# Design review: a minibinder for a Kocuria XRE family regulator

The target was an XRE family transcriptional regulator from Kocuria, possibly a single domain of it.

Target sequence: MQYLRSVLPHGTISVMTTHKQLALSIRSRMALRDMTQAGLADAIGMGRSALSARMGGSREFTFSELQAIAAALGVSLRDLLPATEEEQR

Starting binder: SLERALLREVERLAEEVARERVERYERLGERRMAELRAATDPAERARVRQAIENDAQDLEDSLENLQALVTVKKNEIRITFAALEGRPPRLNQ

Here is the predicted structure of the unmutated complex.
Amino acid sequence: MQYLRSVLPHGTISVMTTHKQLALSIRSRMALRDMTQAGLADAIGMGRSALSARMGGSREFTFSELQAIAAALGVSLRDLLPATEEEQR
Amino acid sequence: SLERALLREVERLAEEVARERVERYERLGERRMAELRAATDPAERARVRQAIENDAQDLEDSLENLQALVTVKKNEIRITFAALEGRPPRLNQ
């Protein structure tokens, strides 16, 4: 449990992204491209049910999966990962 | 207020897009029904029935994605006006 406290200045977890904020970011960008979950799953080589589980939060996205999603959506990984409210104003 | 007017406009445009997506789904559904009527092979008929179910799921996904975009855009508007007025924003998820 001690590993949840990082050595970051001021030790905040505000840079961590919740699954809810990540799903919101992915879905909003899918809407701009009129892309469905089936379409995104195909673009990144993932099964539709596997993608759905990650979008719903029952499974975590891996780093490589997020890189593939960002590429499919035509954005950088940085743009895909939303900042927390505590991180910025 | 200008803020409320912009929030309403985002919703109005989203409703227009949603309508267009429902209409596209309906046209695709008519095409699927024609395919089903023409199919004689039981395996082909099963594939077309599955495609009909997949189309419905795809519409649901598309409308959920549209709602996510609306939420993001409305929050951007709220953040902008809160900053201009020197107050904390009221954001939705």
């Amino acid at each position: 449990m001690q590993y949840l406290r990082s050595v970051l200045p001021h030790g905040t977890i505000s840079v961590m992204t919740t699954h809810k904020q990540l799903a919101l970011s992915i879905r909003s960008r899918m809407a701009l491209r009129d892309m469905t979950q089936a379409g995104l799953a195909d673009a990144i080589g993932m099964g539709r049910s596997a993608l759905s589980a990650r979008m719903g939060g029952s499974r975590e996205f891996t780093f490589s999966e997020l890189q593939a999603i960002a590429a499919a959506l035509g954005v950088s990984l940085r743009d895909l990962l939303p900042a927390t409210e505590e991180e910025q104003r | 207020s200008l803020e409320r007017a912009l929030l309403r406009e985002v919703e109005r445009l989203a409703e227009e897009v949603a309508r267009e997506r429902v209409e596209r789904y309906e046209r695709l559904g008519e095409r699927r029904m024609a395919e089903l009527r023409a199919a004689t092979d039981p395996a082909e008929r099963a594939r077309v029935r599955q495609a009909i179910e997949n189309d419905a799921q795809d519409l649901e996904d598309s409308l959920e994605n549209l709602q996510a975009l609306v939420t993001v855009k409305k929050n951007e508007i709220r953040i902008t006006f809160a900053a201009l007025e020197g107050r904390p924003p009221r954001l939705n998820q």

All structures and binding outcomes here were predicted by computer, and none was measured at the bench.

Variant 1. N54S+L66P changed two residues in the binder's second helix. N54 had no consistent contact with the target, and L66 only grazed target A31. Against the starting design, the first baseline, the pair was predicted to be very harmful, and no reliable bound arrangement emerged. Proline cannot donate a backbone hydrogen bond, so it may have distorted the helix that carried most of the interface, although the swaps were not tested separately.

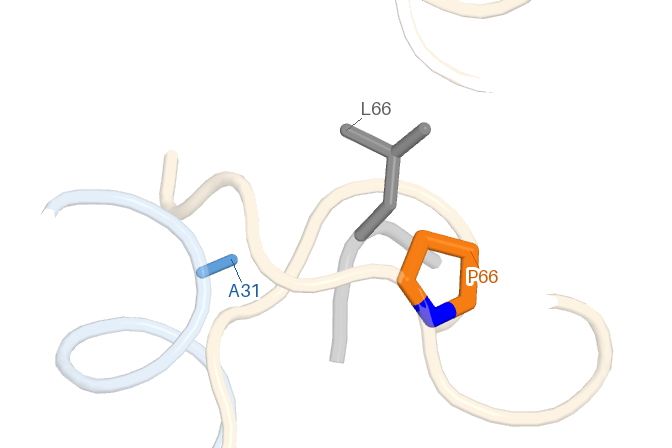
L66P overlaid on the earlier pose near target A31, with the old side chain in gray, the new one in orange and target residues in blue. These views use one predicted model apiece and draw its polar contacts as dashes; the text follows the consensus of the predictions, so the two can differ.

Variant 2. R21H+E64F replaced a charged residue on each of the binder's first two helices. R21 had hydrogen-bonded to the backbone of target A31 and formed a salt bridge with D34, while E64 had paired with target R27. The combination was computed to be unfavorable and could not be placed on the target with confidence. Histidine is shorter than arginine and mostly neutral, and phenylalanine is uncharged, so the loss of either salt bridge could have contributed.

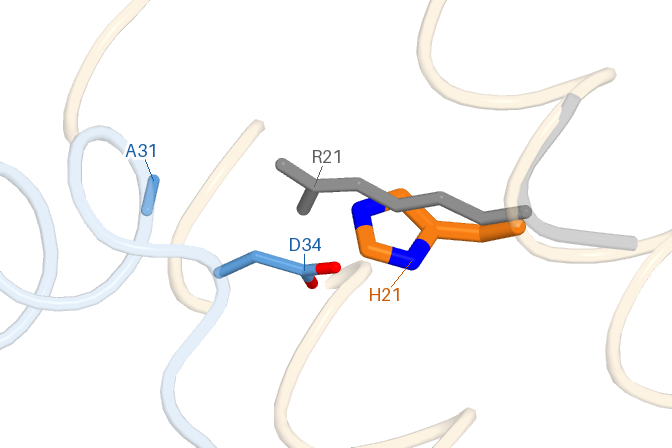
R21H overlaid on the earlier pose, with target A31 and D34.

Variant 3. V72Y+Q93D altered the second helix and the binder's last residue. V72 had rested against target L24 and S28, and Q93 had brushed target K20 and Q21. These swaps were predicted to diminish binding sharply, leaving no dependable model of the complex. Tyrosine may have been too bulky for the space valine filled, but an effect of Q93D could not be excluded.

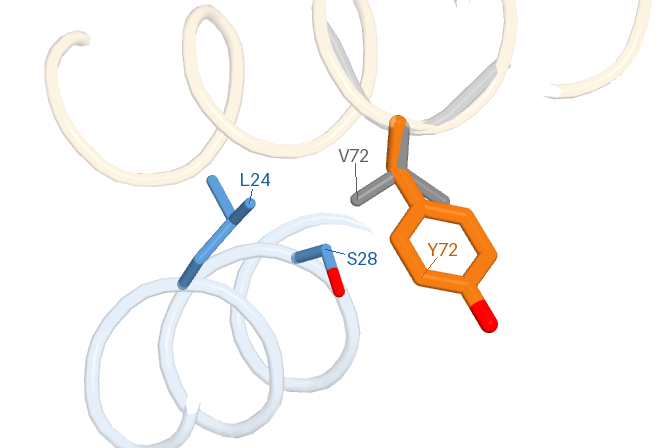
V72Y overlaid on the earlier pose, with target L24 and S28.

Variant 4. E60R reversed the charge of a second-helix residue that had no lasting contact with the target. It was predicted to be helpful and became the baseline. R60 made no lasting contact either, so direct interactions did not explain the gain. One possibility is that it eased repulsion within an acidic stretch of the binder that included D58, D61 and E64.

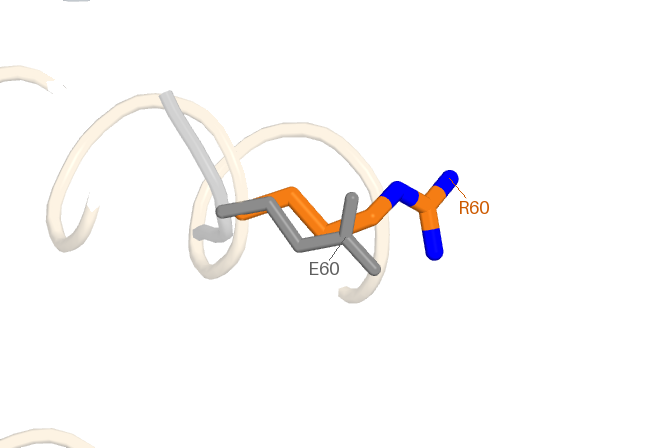
E60R, with no target residue close enough to be drawn.

Variant 5. V72S put a small polar side chain in the second helix, where valine had met target L24 and S28. The swap was computed to be strongly unfavorable, and the binder's placement became uncertain. Serine offers much less nonpolar surface than valine, which probably left target L24 poorly covered.

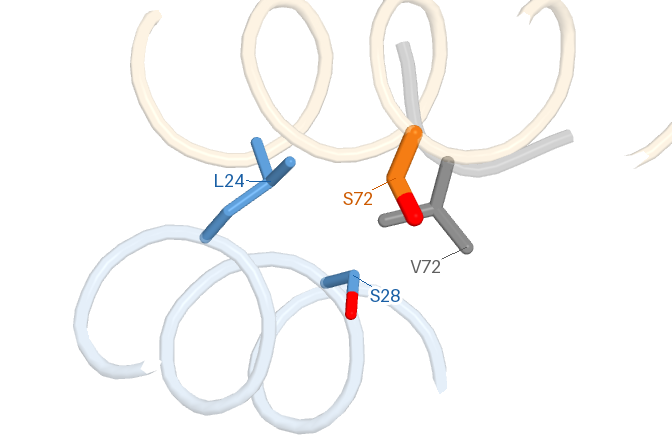
V72S overlaid on the earlier pose, with target L24 and S28.

Variant 6. L69M exchanged one hydrophobic residue for another at a second-helix position nestled against target S28, A31 and L32. Predicted binding was greatly diminished, with no trustworthy pose. Methionine is close to leucine in size but unbranched and more flexible, which suggested that this patch depended on leucine's shape as well as its nonpolar character.

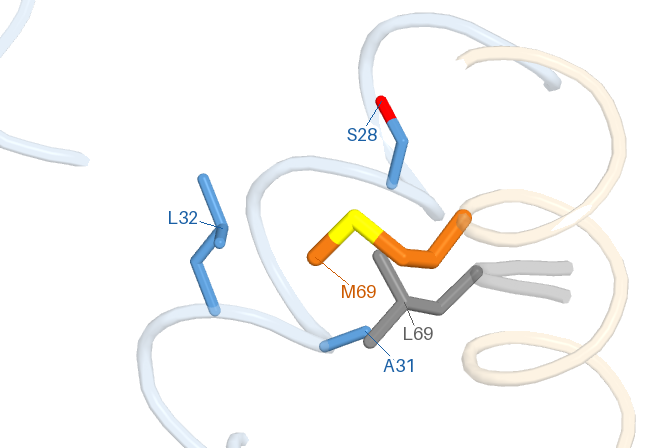
L69M, with target S28, A31 and L32.

Variant 7. L91S+N92L changed the binder's C-terminal tail, where L91 had leaned on target Q88 and N92 had no regular partner. The pair was predicted to be harmless but brought no gain, and the baseline was kept. Neither new residue held a contact, while binder D61 picked up packing against target Q37. The tail's contact with Q88 therefore appeared dispensable.

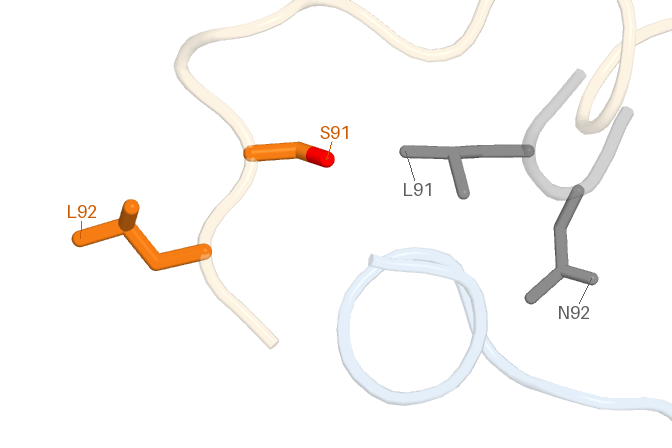
L91S+N92L, with the old binder overlaid on the new pose and no target residue near enough to show.

Variant 8. R21Q removed a positive charge from the first helix, at a residue that in this baseline only lightly touched target A31 and D34. The swap was predicted to be very harmful, and no convincing complex formed. Such light contacts did not account for so large a loss. R21 had formed a salt bridge with D34 in the starting design, however, so its charge and reach may have mattered more than this one structure showed.

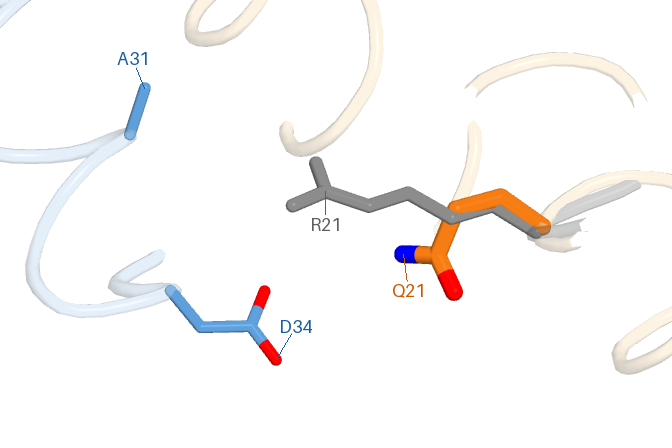
R21Q overlaid on the earlier pose, with target A31 and D34.

Variant 9. V72A trimmed the binder's valine beside target L24 and S28 to a methyl group. The result was computed to be highly unfavorable, without a well-defined binding position. Alanine is nonpolar and suits a helix, so serine's polarity was unlikely to be the whole problem in variant 5. Together, the two variants suggested that this site needed valine's volume.

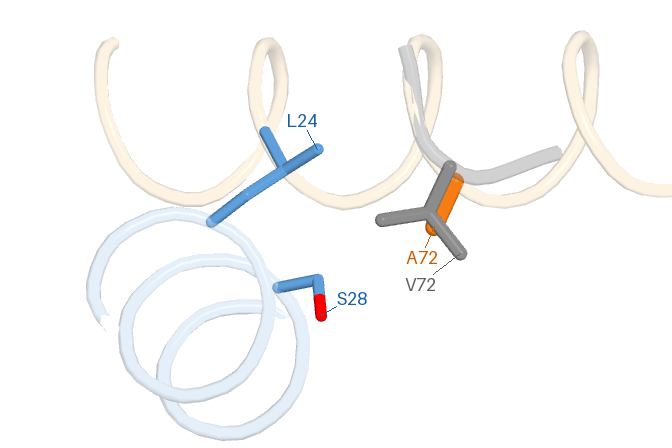
V72A overlaid on the earlier pose, with target L24 and S28.

Variant 10. E15A+L91V combined a swap in the first helix, where E15 had no persistent target contact, with one in the tail, where L91 had packed against target Q88. The pair was predicted to boost binding and was carried forward with E60R as the new baseline. The binder shifted on the target, but neither A15 nor V91 kept a contact with it. The contacts thus gave no explanation, and neither swap could be credited alone.

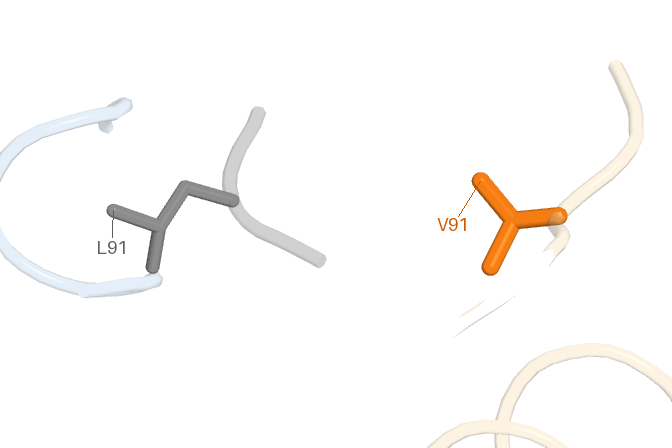
L91V, with the old binder overlaid on the new pose and no target residue within drawing range.

Variant 11. Q57A+N65E changed two second-helix residues. Q57 had just reached target R48, whereas N65 had packed against target R27, M30 and A31 and hydrogen-bonded to the backbone of M35. The swaps were predicted to diminish binding severely, and the binder found no reliable placement. N65E was the likelier cause, though it was not isolated. Glutamate cannot donate a hydrogen bond as asparagine's amide can, and it would bring a longer, charged side chain into a closely packed site.

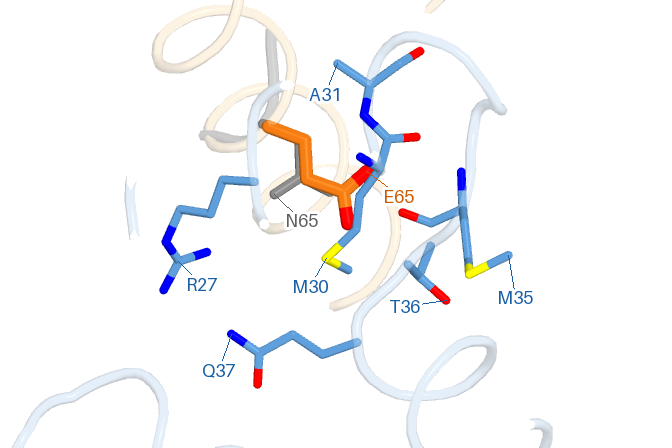
N65E overlaid on the earlier pose, with target R27, M30, A31, M35, T36 and Q37.

Variant 12. L69N+T71V made one second-helix position more polar and another less so. L69 had covered target S28, A31 and L32, and T71 had lain against target L24. This variant was computed to be very unfavorable and yielded no credible pose. Asparagine seemed a poor match for the largely nonpolar patch under L69, a position already sensitive to methionine. Whether T71V alone would be tolerated remained unknown.

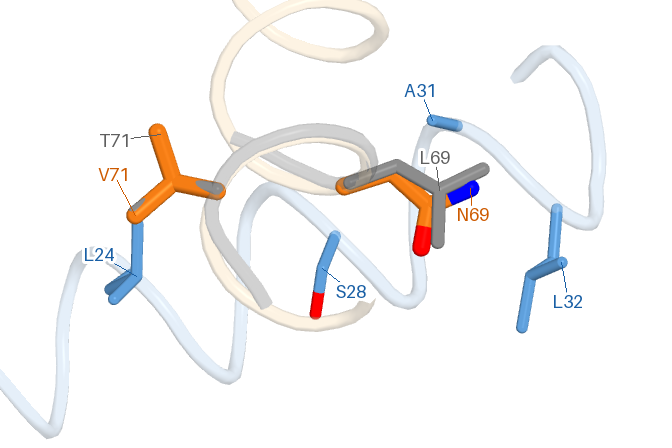
L69N+T71V overlaid on the earlier pose, with target L24, S28, A31 and L32.

Variant 13. D61G removed a second-helix side chain that had packed against target Q37 and formed a salt bridge with R48. The swap was predicted to be very harmful, and the modelled complex was no longer dependable. Glycine could supply neither interaction and also tends to destabilize helices, so both lost contacts and a looser backbone may have played a part.

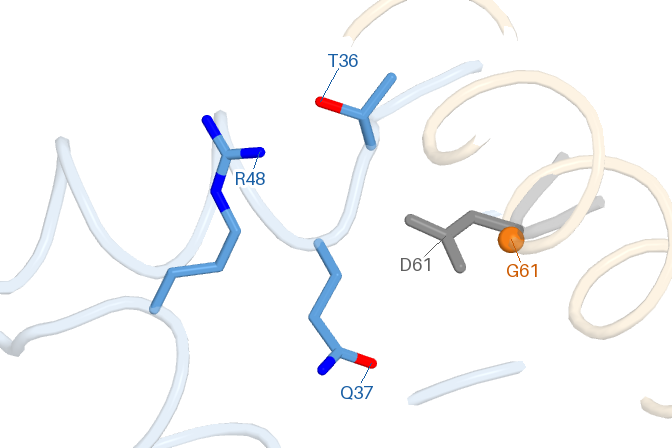
D61G, with target T36, Q37 and R48.

Variant 14. E20R reversed a charge in the binder's first helix, at a position with no sustained target contact. It was predicted to be harmless, with essentially no change, and was not adopted. R20 did not engage the target either. Set beside E60R, this suggested that adding positive charge to the binder was not enough in itself.

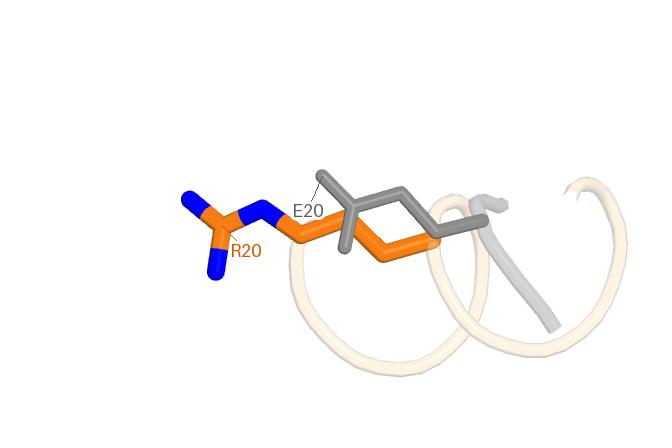
E20R, with no target residue near enough to appear.

Variant 15. R21Y+R24N replaced the first-helix arginines that both formed salt bridges with target D34 in this baseline. The pair was predicted to diminish binding greatly, and the binder's position was left unresolved. Neither tyrosine nor asparagine could offer the aspartate a positive charge. This agreed with the earlier losses involving R21, although the separate importance of R24 was not established.

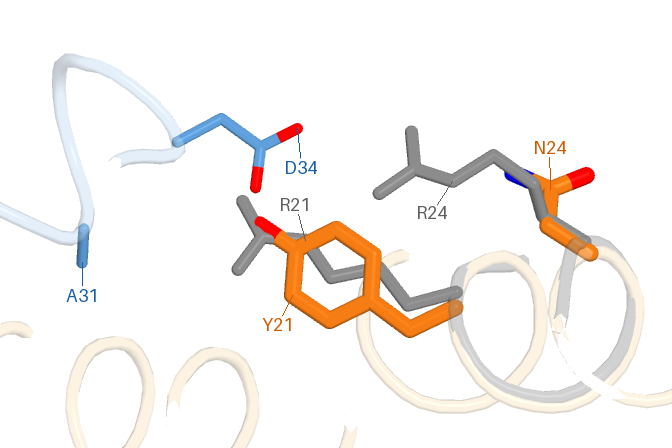
R21Y+R24N overlaid on the earlier pose, with target A31 and D34.

Variant 16. A68N+L69R introduced larger, polar residues at neighboring second-helix positions. A68 had sat against target R27 and S28, and L69 against target S28, A31 and L32. The outcome was computed to be strongly unfavorable, with no clear bound arrangement. Asparagine may have crowded the space that alanine occupied, while arginine would have set a long, charged side chain on a mostly nonpolar patch. Either could have disrupted the fit.

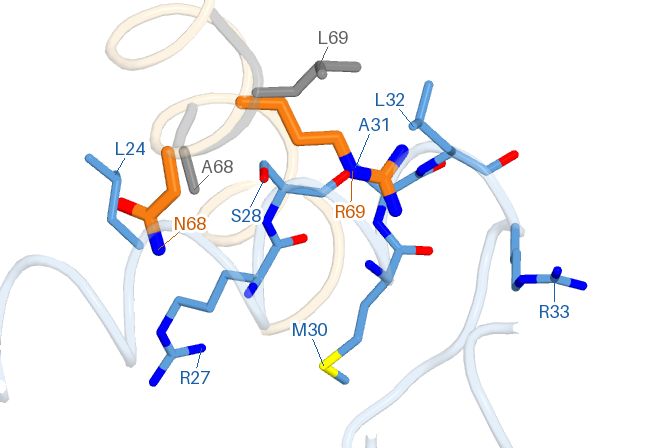
A68N+L69R overlaid on the earlier pose, with target L24, R27, S28, M30, A31, L32 and R33.

Variant 17. Q57E+V72S added an acid where binder Q57 had skimmed target R48, and shrank the valine that packed against target L24 and S28. Together the swaps were predicted to be very harmful, and no pose could be trusted. V72S had caused a large loss by itself on an earlier baseline and probably did so here. Any attraction between E57 and R48 was not enough to compensate.

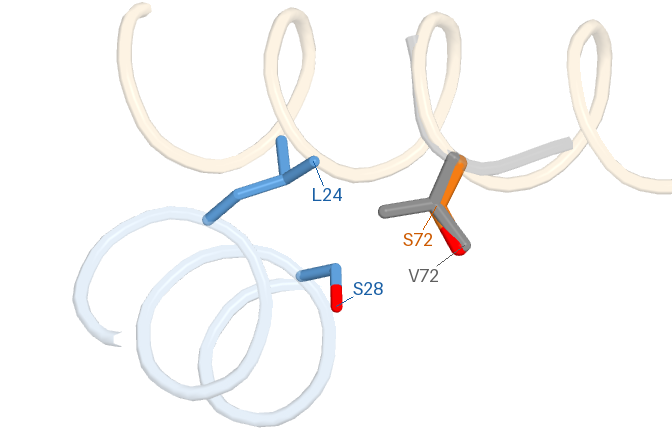
V72S, with target L24 and S28.

Variant 18. E30R+S62L changed a first-helix residue with no stable target contact and a second-helix serine that had only brushed target D34. The pair was computed to be favorable and became the baseline. L62 packed along the target loop formed by D34, M35 and T36, and binder D61 gained a hydrogen bond to the backbone of target Q37. R30 remained without a steady partner. Leucine's greater reach and nonpolar surface offered a plausible explanation, but E30R may also have contributed.

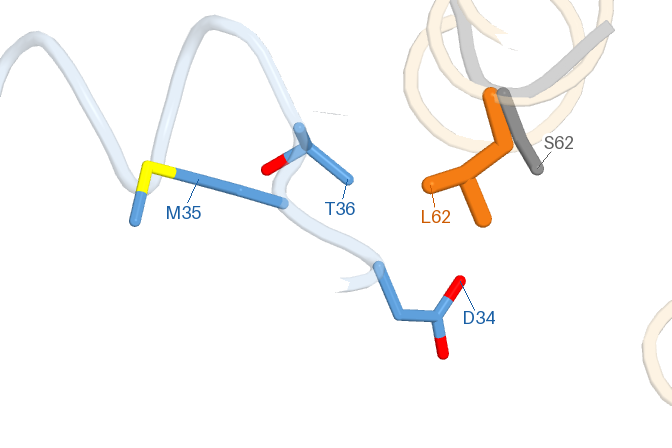
S62L, with target D34, M35 and T36.

Variant 18 was the best design overall, carrying E15A+E30R+E60R+S62L+L91V. It was predicted to bind far better than the starting design, and its interface was modelled with confidence.

Final binder: SLERALLREVERLAAEVARERVERYERLGRRRMAELRAATDPAERARVRQAIENDAQDLRDLLENLQALVTVKKNEIRITFAALEGRPPRVNQ

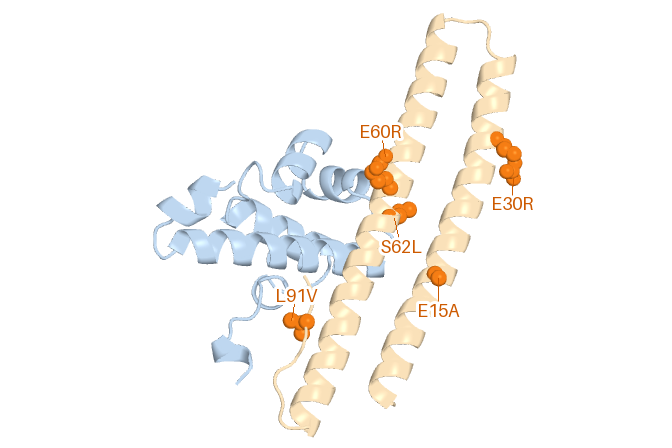
The whole final complex, with the target in pale blue, the binder in pale orange and side chains that differ from the start as orange spheres.

The predictions favored a binder whose second helix fitted closely against the target helix running from L24 to L32. That meant valine at binder position 72, against target L24 and S28, and leucine at 69, against target S28, A31 and L32. The small A68 and the amide of N65, hydrogen-bonded to the backbone of target M35, also appeared worth keeping, as did T71, though each was changed only alongside another residue. Leucine at 62 extended the packing onto the target's D34 to T36 loop.

Around this core, the predictions favored complementary charges: binder R21 and R24 facing target D34, binder D61 facing target R48, and binder E64 facing target R27. Single swaps supported R21 and D61, while the case for R24 and E64 rested on contacts and paired swaps. Away from the interface, arginine at 60 was favored for reasons the contacts did not reveal, and binder positions 20, 91 and 92 tolerated the changes tried.

The predictions argued against shrinking V72, replacing L69 even with methionine, or neutralizing the salt-bridging residues. Less directly, they also warned against bulky or charged side chains at the closely packed positions, and against proline or glycine in the binder's second helix.